Nanobody substitutions against an internalin-related protein

The target was an internalin-related protein from Odoribacter splanchnicus.

Target sequence: MFYYDCTVTLIDATKCPTTLVGFSDEEANKDGSKLNFNANGCIGLKSISLDVPINSINLSGCTSIAELQFYSACSLTTLDVSTCTALTVLECSGNKLTTLDISKCIVLEELHCSNNQFSETAMNNIYNALPNWTGKEAGYISISAPYGNYSIAENKNWRVVK

Starting nanobody, numbered sequentially along the chain: EVQLVESGGGLVKPGGSLRLSCAASGFDFLLSALAWFRQAPGKEREFVSAIKMKKLSRYADSVKGRFTISRDNAKNSLYLQMNSLRAEDTAVYYCAATEDDDDDDYYDYWGQGTLVTVSS

This is the structural model for those sequences.
């Protein structure tokens, strides 16, 4: 975890692709500027936790990420996790997402996606993409209205928390 | 009747380890967010760690890297593994729970606490 004395508008982790294991930033810039976070090719990065306004995030090539936490201050309208094939936990509640494509997150165990801007159709697409944990430890998903057909998730051994 | 019963506190030397347990009953454990708080003599109660659903967890900066929170949903139990203990970790440790995950600062249920003393 790094603390900065100055305004931070760019994190460029591309120069440390094997040595950076985790990053956390939960203190917004005092002048209201947004973070650009570039972790392209950070193959050792396992976790990111952000609760600051975001302009852009680049996670291309971050194939070892197991946990992502993007809290409400991030105000995300989009989130690309298509390279995060090791992702087990995603916290993105309280953002402004209208879609979320988790189809590549085949080992996902815990998804917090409540309080976004998903339609019923978008929620059903999320459930259809969840890994099937039948016969294994249950997955957990946190949702809010509109709920969609969450029995799709339950049929895959996901506990739905509303 | 809701019960949260802490155990595992005791006297330990600096640098030592303890594992706290909290046995829960009387509420929906699986739906609940769970936390550890602590209160040192003469100080206000302070947040230590919280865990939601399965393994999504957070920690106070003062304990990050040394303490690990976990939960066993089959046994309705919450744990805190405390390593590299320091004198400033001396406190009564409380288990807390809430069935309302939208208010991260408020916990409905509290245990009686277990004393951890870190001293030479």
């Amino acid at each position: 975890m790094f603390y900065y004395d100055c305004t931070v508008t760019l994190i460029d982790a591309t120069k440390c692709p094997t040595t950076l294991v985790g990053f956390s930033d939960e203190e917004a810039n005092k002048d209201g500027s947004k973070l650009n976070f570039n972790a392209n090719g950070c193959i050792g990065l396992k976790s990111i936790s952000l609760d600051v306004p975001i302009n852009s995030i680049n996670l291309s090539g971050c194939t070892s990420i197991a946990e992502l936490q993007f809290y409400s201050a991030c105000s995300l309208t989009t989130l690309d996790v298509s390279t995060c094939t090791a992702l087990t936990v995603l916290e993105c509640s309280g953002n402004k997402l209208t879609t979320l494509d988790i189809s590549k997150c085949i080992v996902l165990e815990e998804l917090h996606c409540s309080n976004n801007q998903f339609s019923e159709t978008a929620m059903n697409n999320i459930y259809n993409a969840l890994p099937n944990w039948t016969g294994k430890e249950a997955g957990y998903i946190s949702i809010s209205a509109p709920y969609g057909n969450y029995s799709i998730a339950e049929n895959k051994n996901w506990r739905v928390v509303k | 009747e809701v019960q949260l019963v802490e155990s595992g506190g005791g006297l330990v030397k600096p640098g030592g380890s303890l594992r706290l347990s909290c046995a829960a009953s009387g509420f929906d454990f699986l739906l609940s967010a769970l936390a550890w708080f602590r209160q040192a003599p003469g100080k206000e109660r302070e947040f230590v760690s919280a865990i939601k659903m399965k393994k999504l967890s957070r920690y106070a900066d003062s304990v990050k890297g040394r303490f690990t929170i976990s939960r066993d949903n089959a046994k309705n139990s919450l744990y805190l593994q405390m390593n590299s203990l320091r004198a400033e970790d001396t406190a009564v440790y409380y288990c807390a729970a809430t069935e309302d995950d939208d208010d991260d600062d408020y916990y409905d249920y509290w245990g009686q606490g277990t004393l951890v003393t870190v001293s030479s």

All structures and changes in binding came from computation, not measurement.

Round 1 assessed L to Y at binder position 56, in CDR2, and the variant was predicted to fall far short of the incumbent, the starting design. The leucine had rested against target Q69, V89, E91 and H112, its backbone hydrogen-bonded to E110. Tyrosine yielded no reliable model of the complex, so crowding by its larger ring was only a guess.

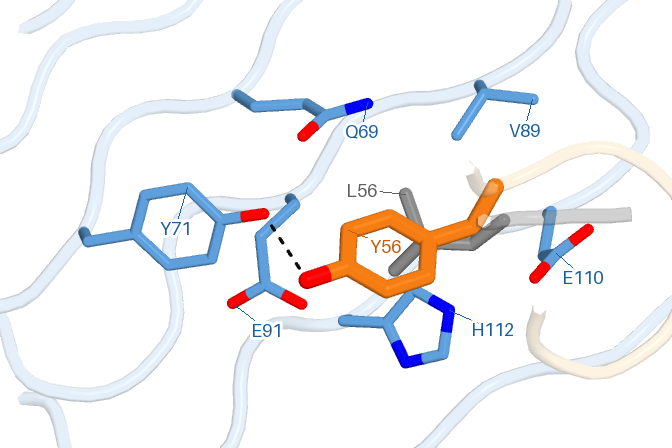
L to Y at binder position 56, with the old side chain gray, the new one orange, and target residues including Q69, E91 and H112 blue. Only one of the repeated predictions is pictured each time, with dashes for its possible hydrogen bonds; the description keeps to bonds found in a majority of the models.

In round 2, M to F at position 53, also in CDR2, gave a binder expected to associate less readily than the incumbent. Methionine had nestled among target E110, H112, Y140, I141, S142 and V161. The variant could not be placed with confidence; perhaps a rigid ring fitted this patch poorly.

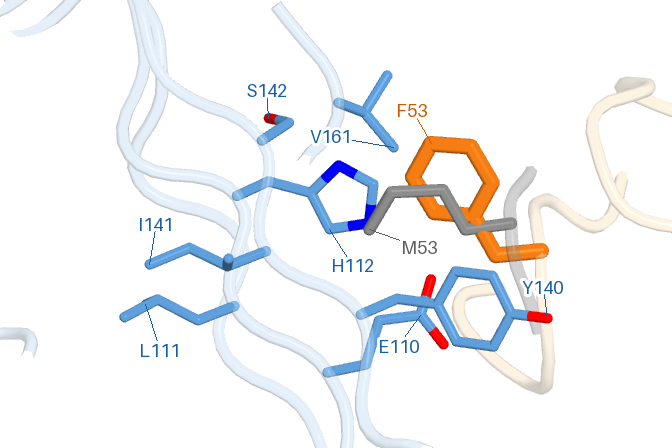
M to F at position 53, with target H112, Y140 and V161.

With K to L at CDR2 position 55 in round 3, the binder was predicted to hold the target less avidly. Lysine had formed a salt bridge with target E109, a hydrogen bond to T88 and a contact with V89, while its backbone bonded to E110. No dependable structure emerged, but leucine's side chain could supply neither charge nor hydrogen bonds.

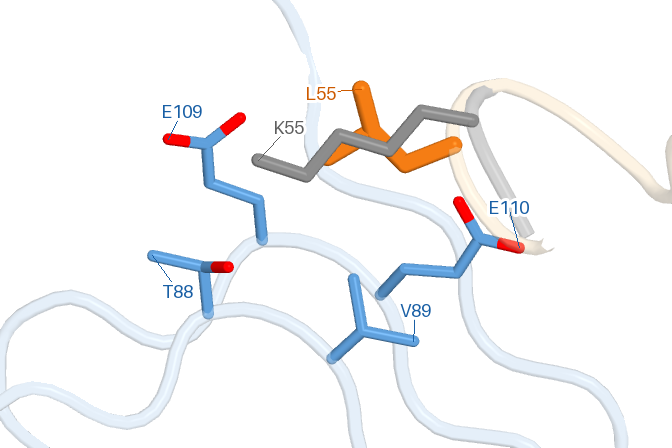
K to L at position 55, with target T88, V89 and E109.

For predicted binding, round 4's M to P at position 53 was a step backward. Its placement was uncertain. Proline may have covered less of the patch around target Y140 than methionine, or distorted the loop by restricting its backbone.

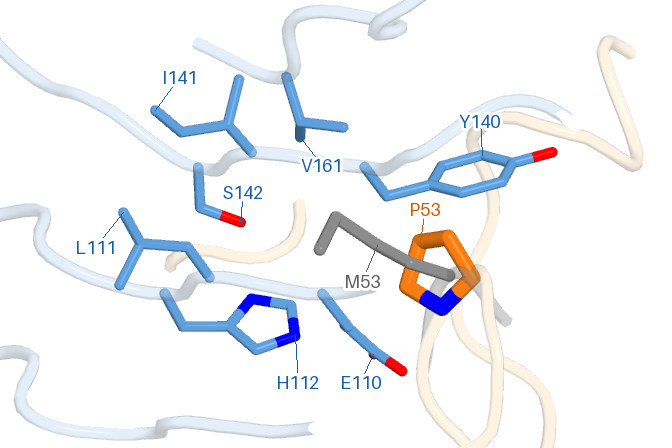
M to P at position 53, with target H112, Y140 and V161.

Round 5 assessed K to L at CDR2 position 54, and the modelled binder greatly underperformed the incumbent. Lysine had made salt bridges with target E109 and E137, hydrogen-bonded to the backbone of A138 and lain against Y140. The variant had no convincing bound arrangement, plausibly because leucine offered those polar groups no partner.

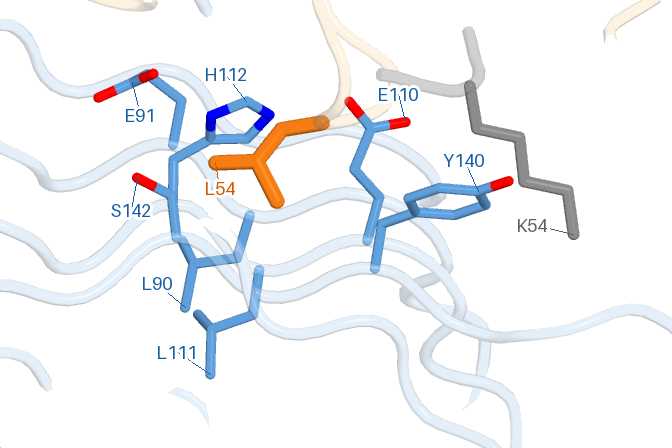
K to L at position 54, overlaid on the earlier design's pose, with target E110, H112 and Y140.

In round 6, K to N at position 54 gave a binder expected to associate far less readily. Again the complex was unresolved. Polarity alone seemed insufficient, since asparagine lacked the charge and reach with which lysine had met target E109 and E137.

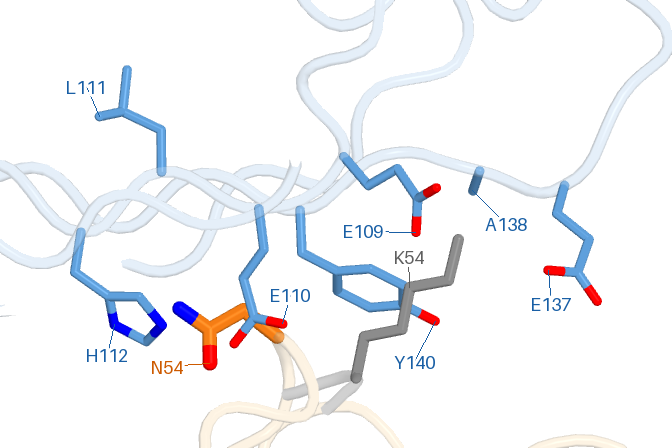
K to N at position 54, overlaid on the earlier design's pose, with target E109, E137 and A138.

With K to M at position 55 in round 7, the binder was predicted to bind much less avidly, and no trustworthy structure resulted. Methionine roughly preserved lysine's shape, suggesting that the charged tip near target E109 and T88 mattered. The contacts did not explain why it fared worse than leucine.

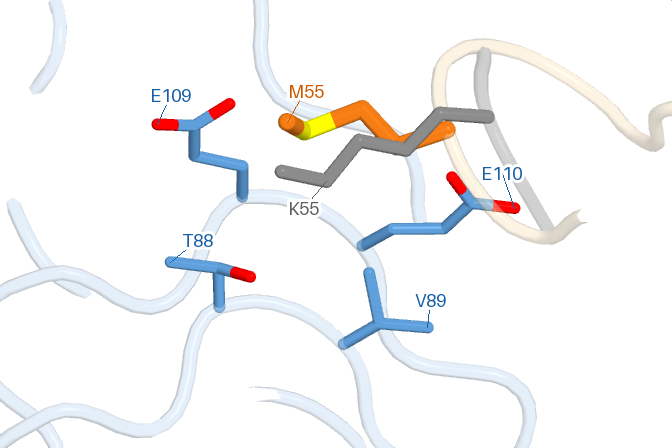
K to M at position 55, with target T88, V89 and E109.

In computed binding, round 8's M to V at position 53 was a large step backward. Without a reliable model the cause remained open, but short, beta-branched valine may have failed to reach target H112, Y140 and V161 as methionine had. The starting design remained the incumbent.

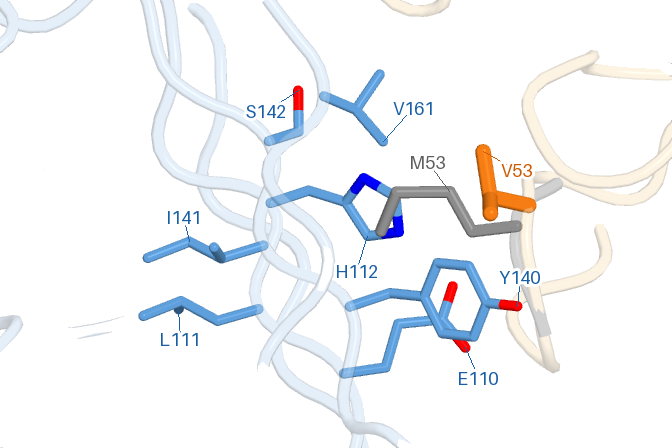
M to V at position 53, with target H112, Y140 and V161.

Round 9 assessed M to L at position 53, and the binder was predicted to outperform the incumbent. Leucine kept methionine's contacts with target E110, H112, Y140, I141 and V161, dropping S142. Binder L30 replaced L31 against target V161, and binder framework residue N73 lost its hydrogen bond to target Y140. The gain was not obvious from these contacts. Leucine, longer than valine, smaller than phenylalanine and less flexible than methionine, may simply have fitted best. It was carried forward.

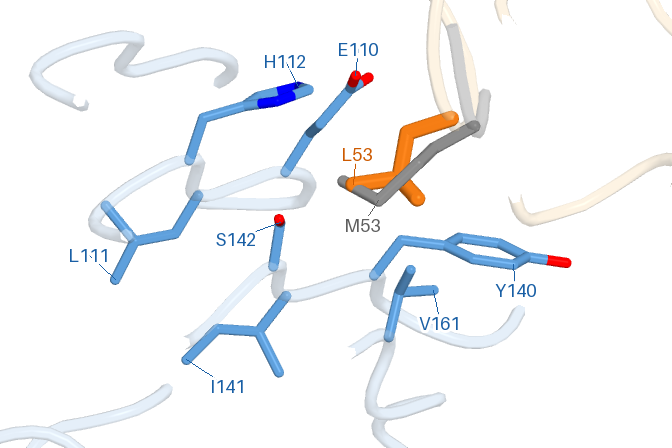
M to L at position 53, with target H112, Y140 and V161.

With D to L at CDR3 position 101 in round 10, the binder was expected to bind more avidly. Aspartate had made no lasting contact, whereas leucine grazed target S142 and V161. Binder D102 gained a hydrogen bond to target N115, and binder N73 regained its bond to target Y140. Such light packing suggested a partly indirect benefit, perhaps from repositioning the loop or removing a negative charge near a glutamate-rich surface. This variant became the incumbent.

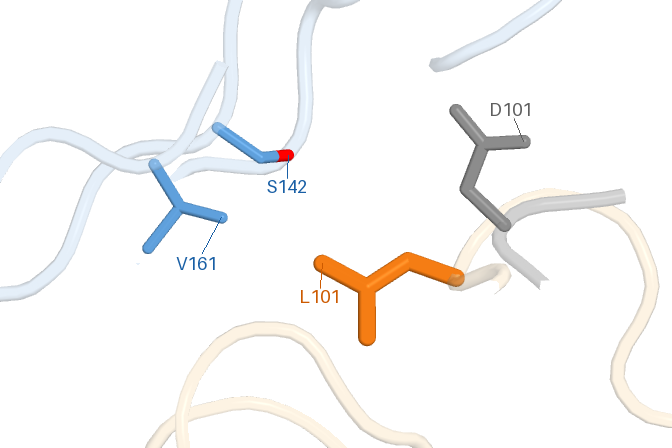
D to L at position 101, with target S142 and V161.

Round 11 combined L to G at CDR1 position 30, L to N at position 56 and L to I at position 101, and in predicted binding the set was an improvement. Where leucine had only packed, binder N56 hydrogen-bonded to target Q69, E91 and H112, and the backbone of binder S57 also bonded to Q69. Position 30 went from resting on target Y140 and V161 to skimming Y140 and R159. Position 101 stayed peripheral, now also brushing target H112.

Binder K54 lost its salt bridge to target E137, and binder L53 and N73 stopped packing against target E110 and Y140, respectively. All three substitutions were kept, though this round alone could not divide the credit.

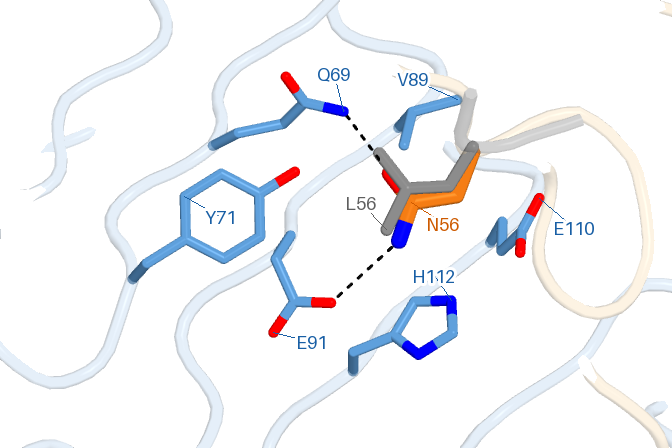
L to N at position 56, with target Q69, E91 and H112.

Round 12 assessed N to L at position 56 alone, and the modelled binder underperformed the incumbent. The side-chain hydrogen bonds to target Q69, E91 and H112 disappeared, as did binder S57's backbone bond. Gains elsewhere, including the restored bridge from binder K54 to target E137, did not compensate. This reversal isolated the value of N56, which was retained: a compact amide apparently suited this polar site better than leucine or bulky tyrosine.

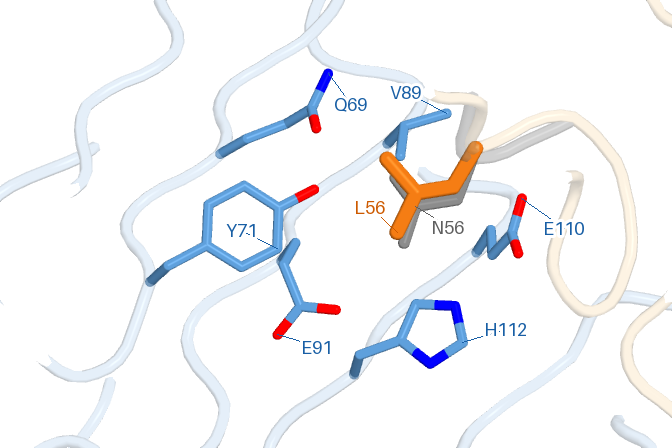
N to L at position 56, with target Q69, E91 and H112.

In round 13, K to I at CDR2 position 52 gave a binder expected to associate less readily. Isoleucine preserved lysine's packing against target H112 but lost the salt bridge to E91, and binder N73 lost its bond to target Y140. Charge therefore seemed to matter beyond packing, and K52 stayed.

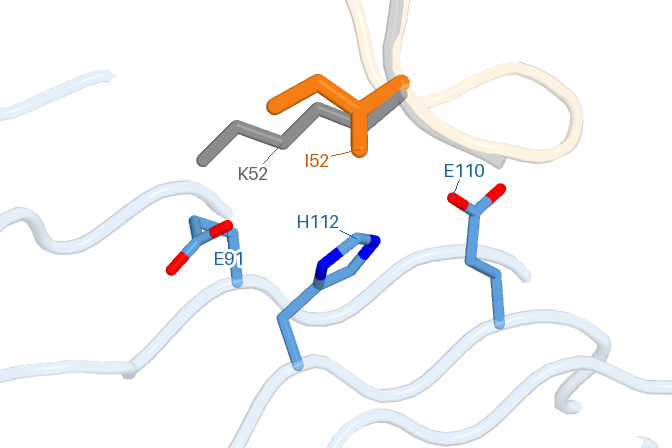
K to I at position 52, with target E91, E110 and H112.

With K to L at position 52, N to L at position 56 and I to D at position 101 in round 14, the binder was predicted to bind far less avidly. Binder L52 still touched target H112 but had no bridge to E91. Binder L56 lacked asparagine's side-chain hydrogen bonds, S57 lost its bond to target Q69, and binder D101 made no persistent contact. The penalties probably accumulated, though their shares were unknown, and none of these substitutions was kept.

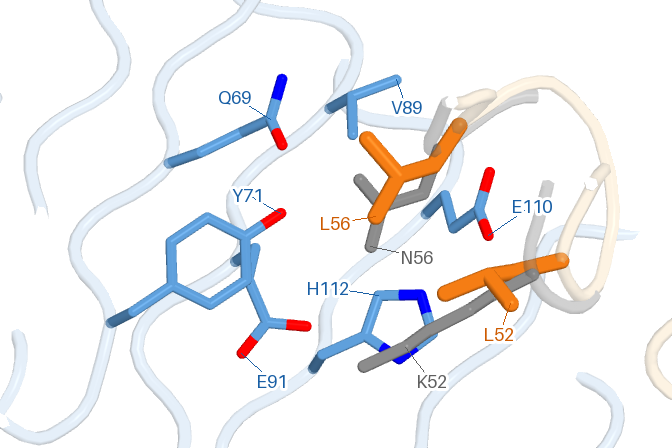
N to L at position 56 and K to L at position 52, with target Q69, E91 and H112.

In terms of computed binding, round 15's L to G at CDR1 position 31 was an improvement. Leucine had leaned on target R159, while glycine only brushed R159 and V161. Contacts alone did not explain the result, though glycine may have relieved crowding or let the loop settle differently. G31 joined the incumbent.

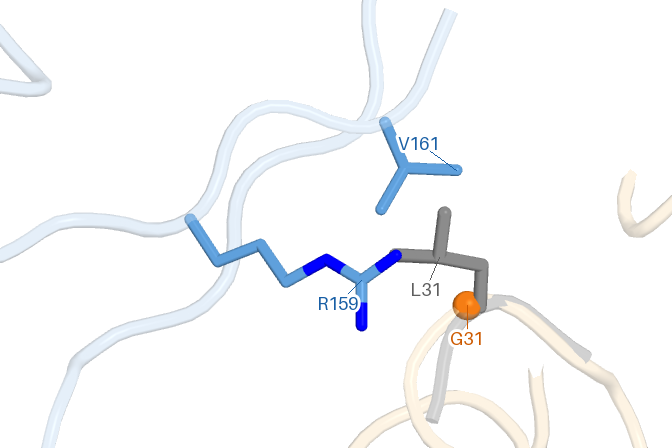
L to G at position 31, with target R159 and V161.

Round 16 assessed K to Q at position 54, and the binder was predicted to underperform the incumbent. Glutamine kept the backbone bond to target E110 and the packing against Y140, but lost the E109 salt bridge, the E137 contact and the A138 hydrogen bond. Neighbouring binder K55 also let go of target T88 and V89. As with leucine and asparagine, the missing charged tip was a likely cause, and K54 was retained.

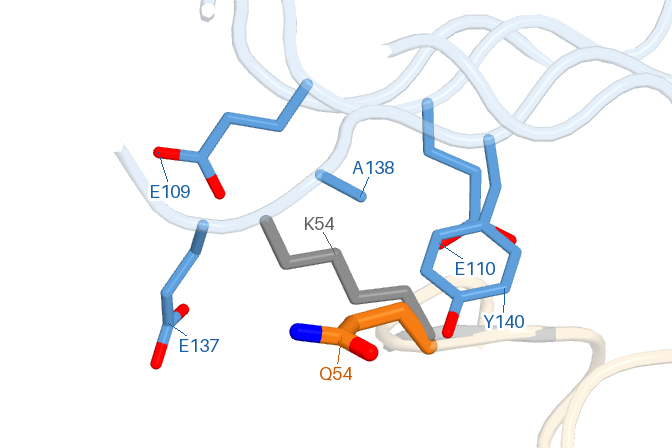
K to Q at position 54, with target E109, E137, A138 and Y140.

The best design overall was that of round 15, predicted to bind far better than the start and modelled with a confident interface. It differed from the start by G30, G31, L53, N56 and I101.

Final sequence: EVQLVESGGGLVKPGGSLRLSCAASGFDFGGSALAWFRQAPGKEREFVSAIKLKKNSRYADSVKGRFTISRDNAKNSLYLQMNSLRAEDTAVYYCAATEDIDDDDYYDYWGQGTLVTVSS

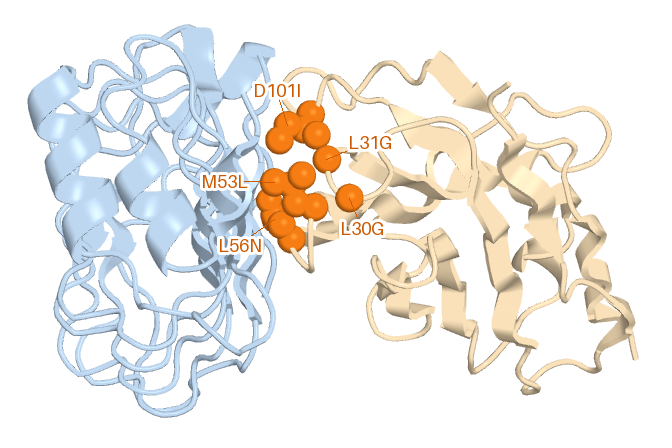
The whole final complex, with the target pale blue, the binder pale orange and side chains that differ from the start as orange spheres.

The predictions favored a binder whose CDR2 carried the interface, with lysines facing the target's glutamates: binder K52 paired with target E91, and binder K54 and K55 with target E109. They preferred leucine at position 53, against target H112, Y140 and V161, and asparagine at position 56, hydrogen-bonded to target Q69, E91 and H112. Backbone bonds from binder positions 54 to 56 to target E110, and from 57 to target Q69, supported the loop. Around it, binder D28 formed a salt bridge with target R159, binder N73 bonded to target Y140, and binder D102 to target S114 and N115.

At the binder's edges, the predictions favored glycine over leucine at 31 and an aliphatic residue over aspartate at 101; glycine at 30 was never tested alone. They argued against neutral replacements for the three lysines, against phenylalanine, proline or valine at 53, and against leucine or especially tyrosine at 56.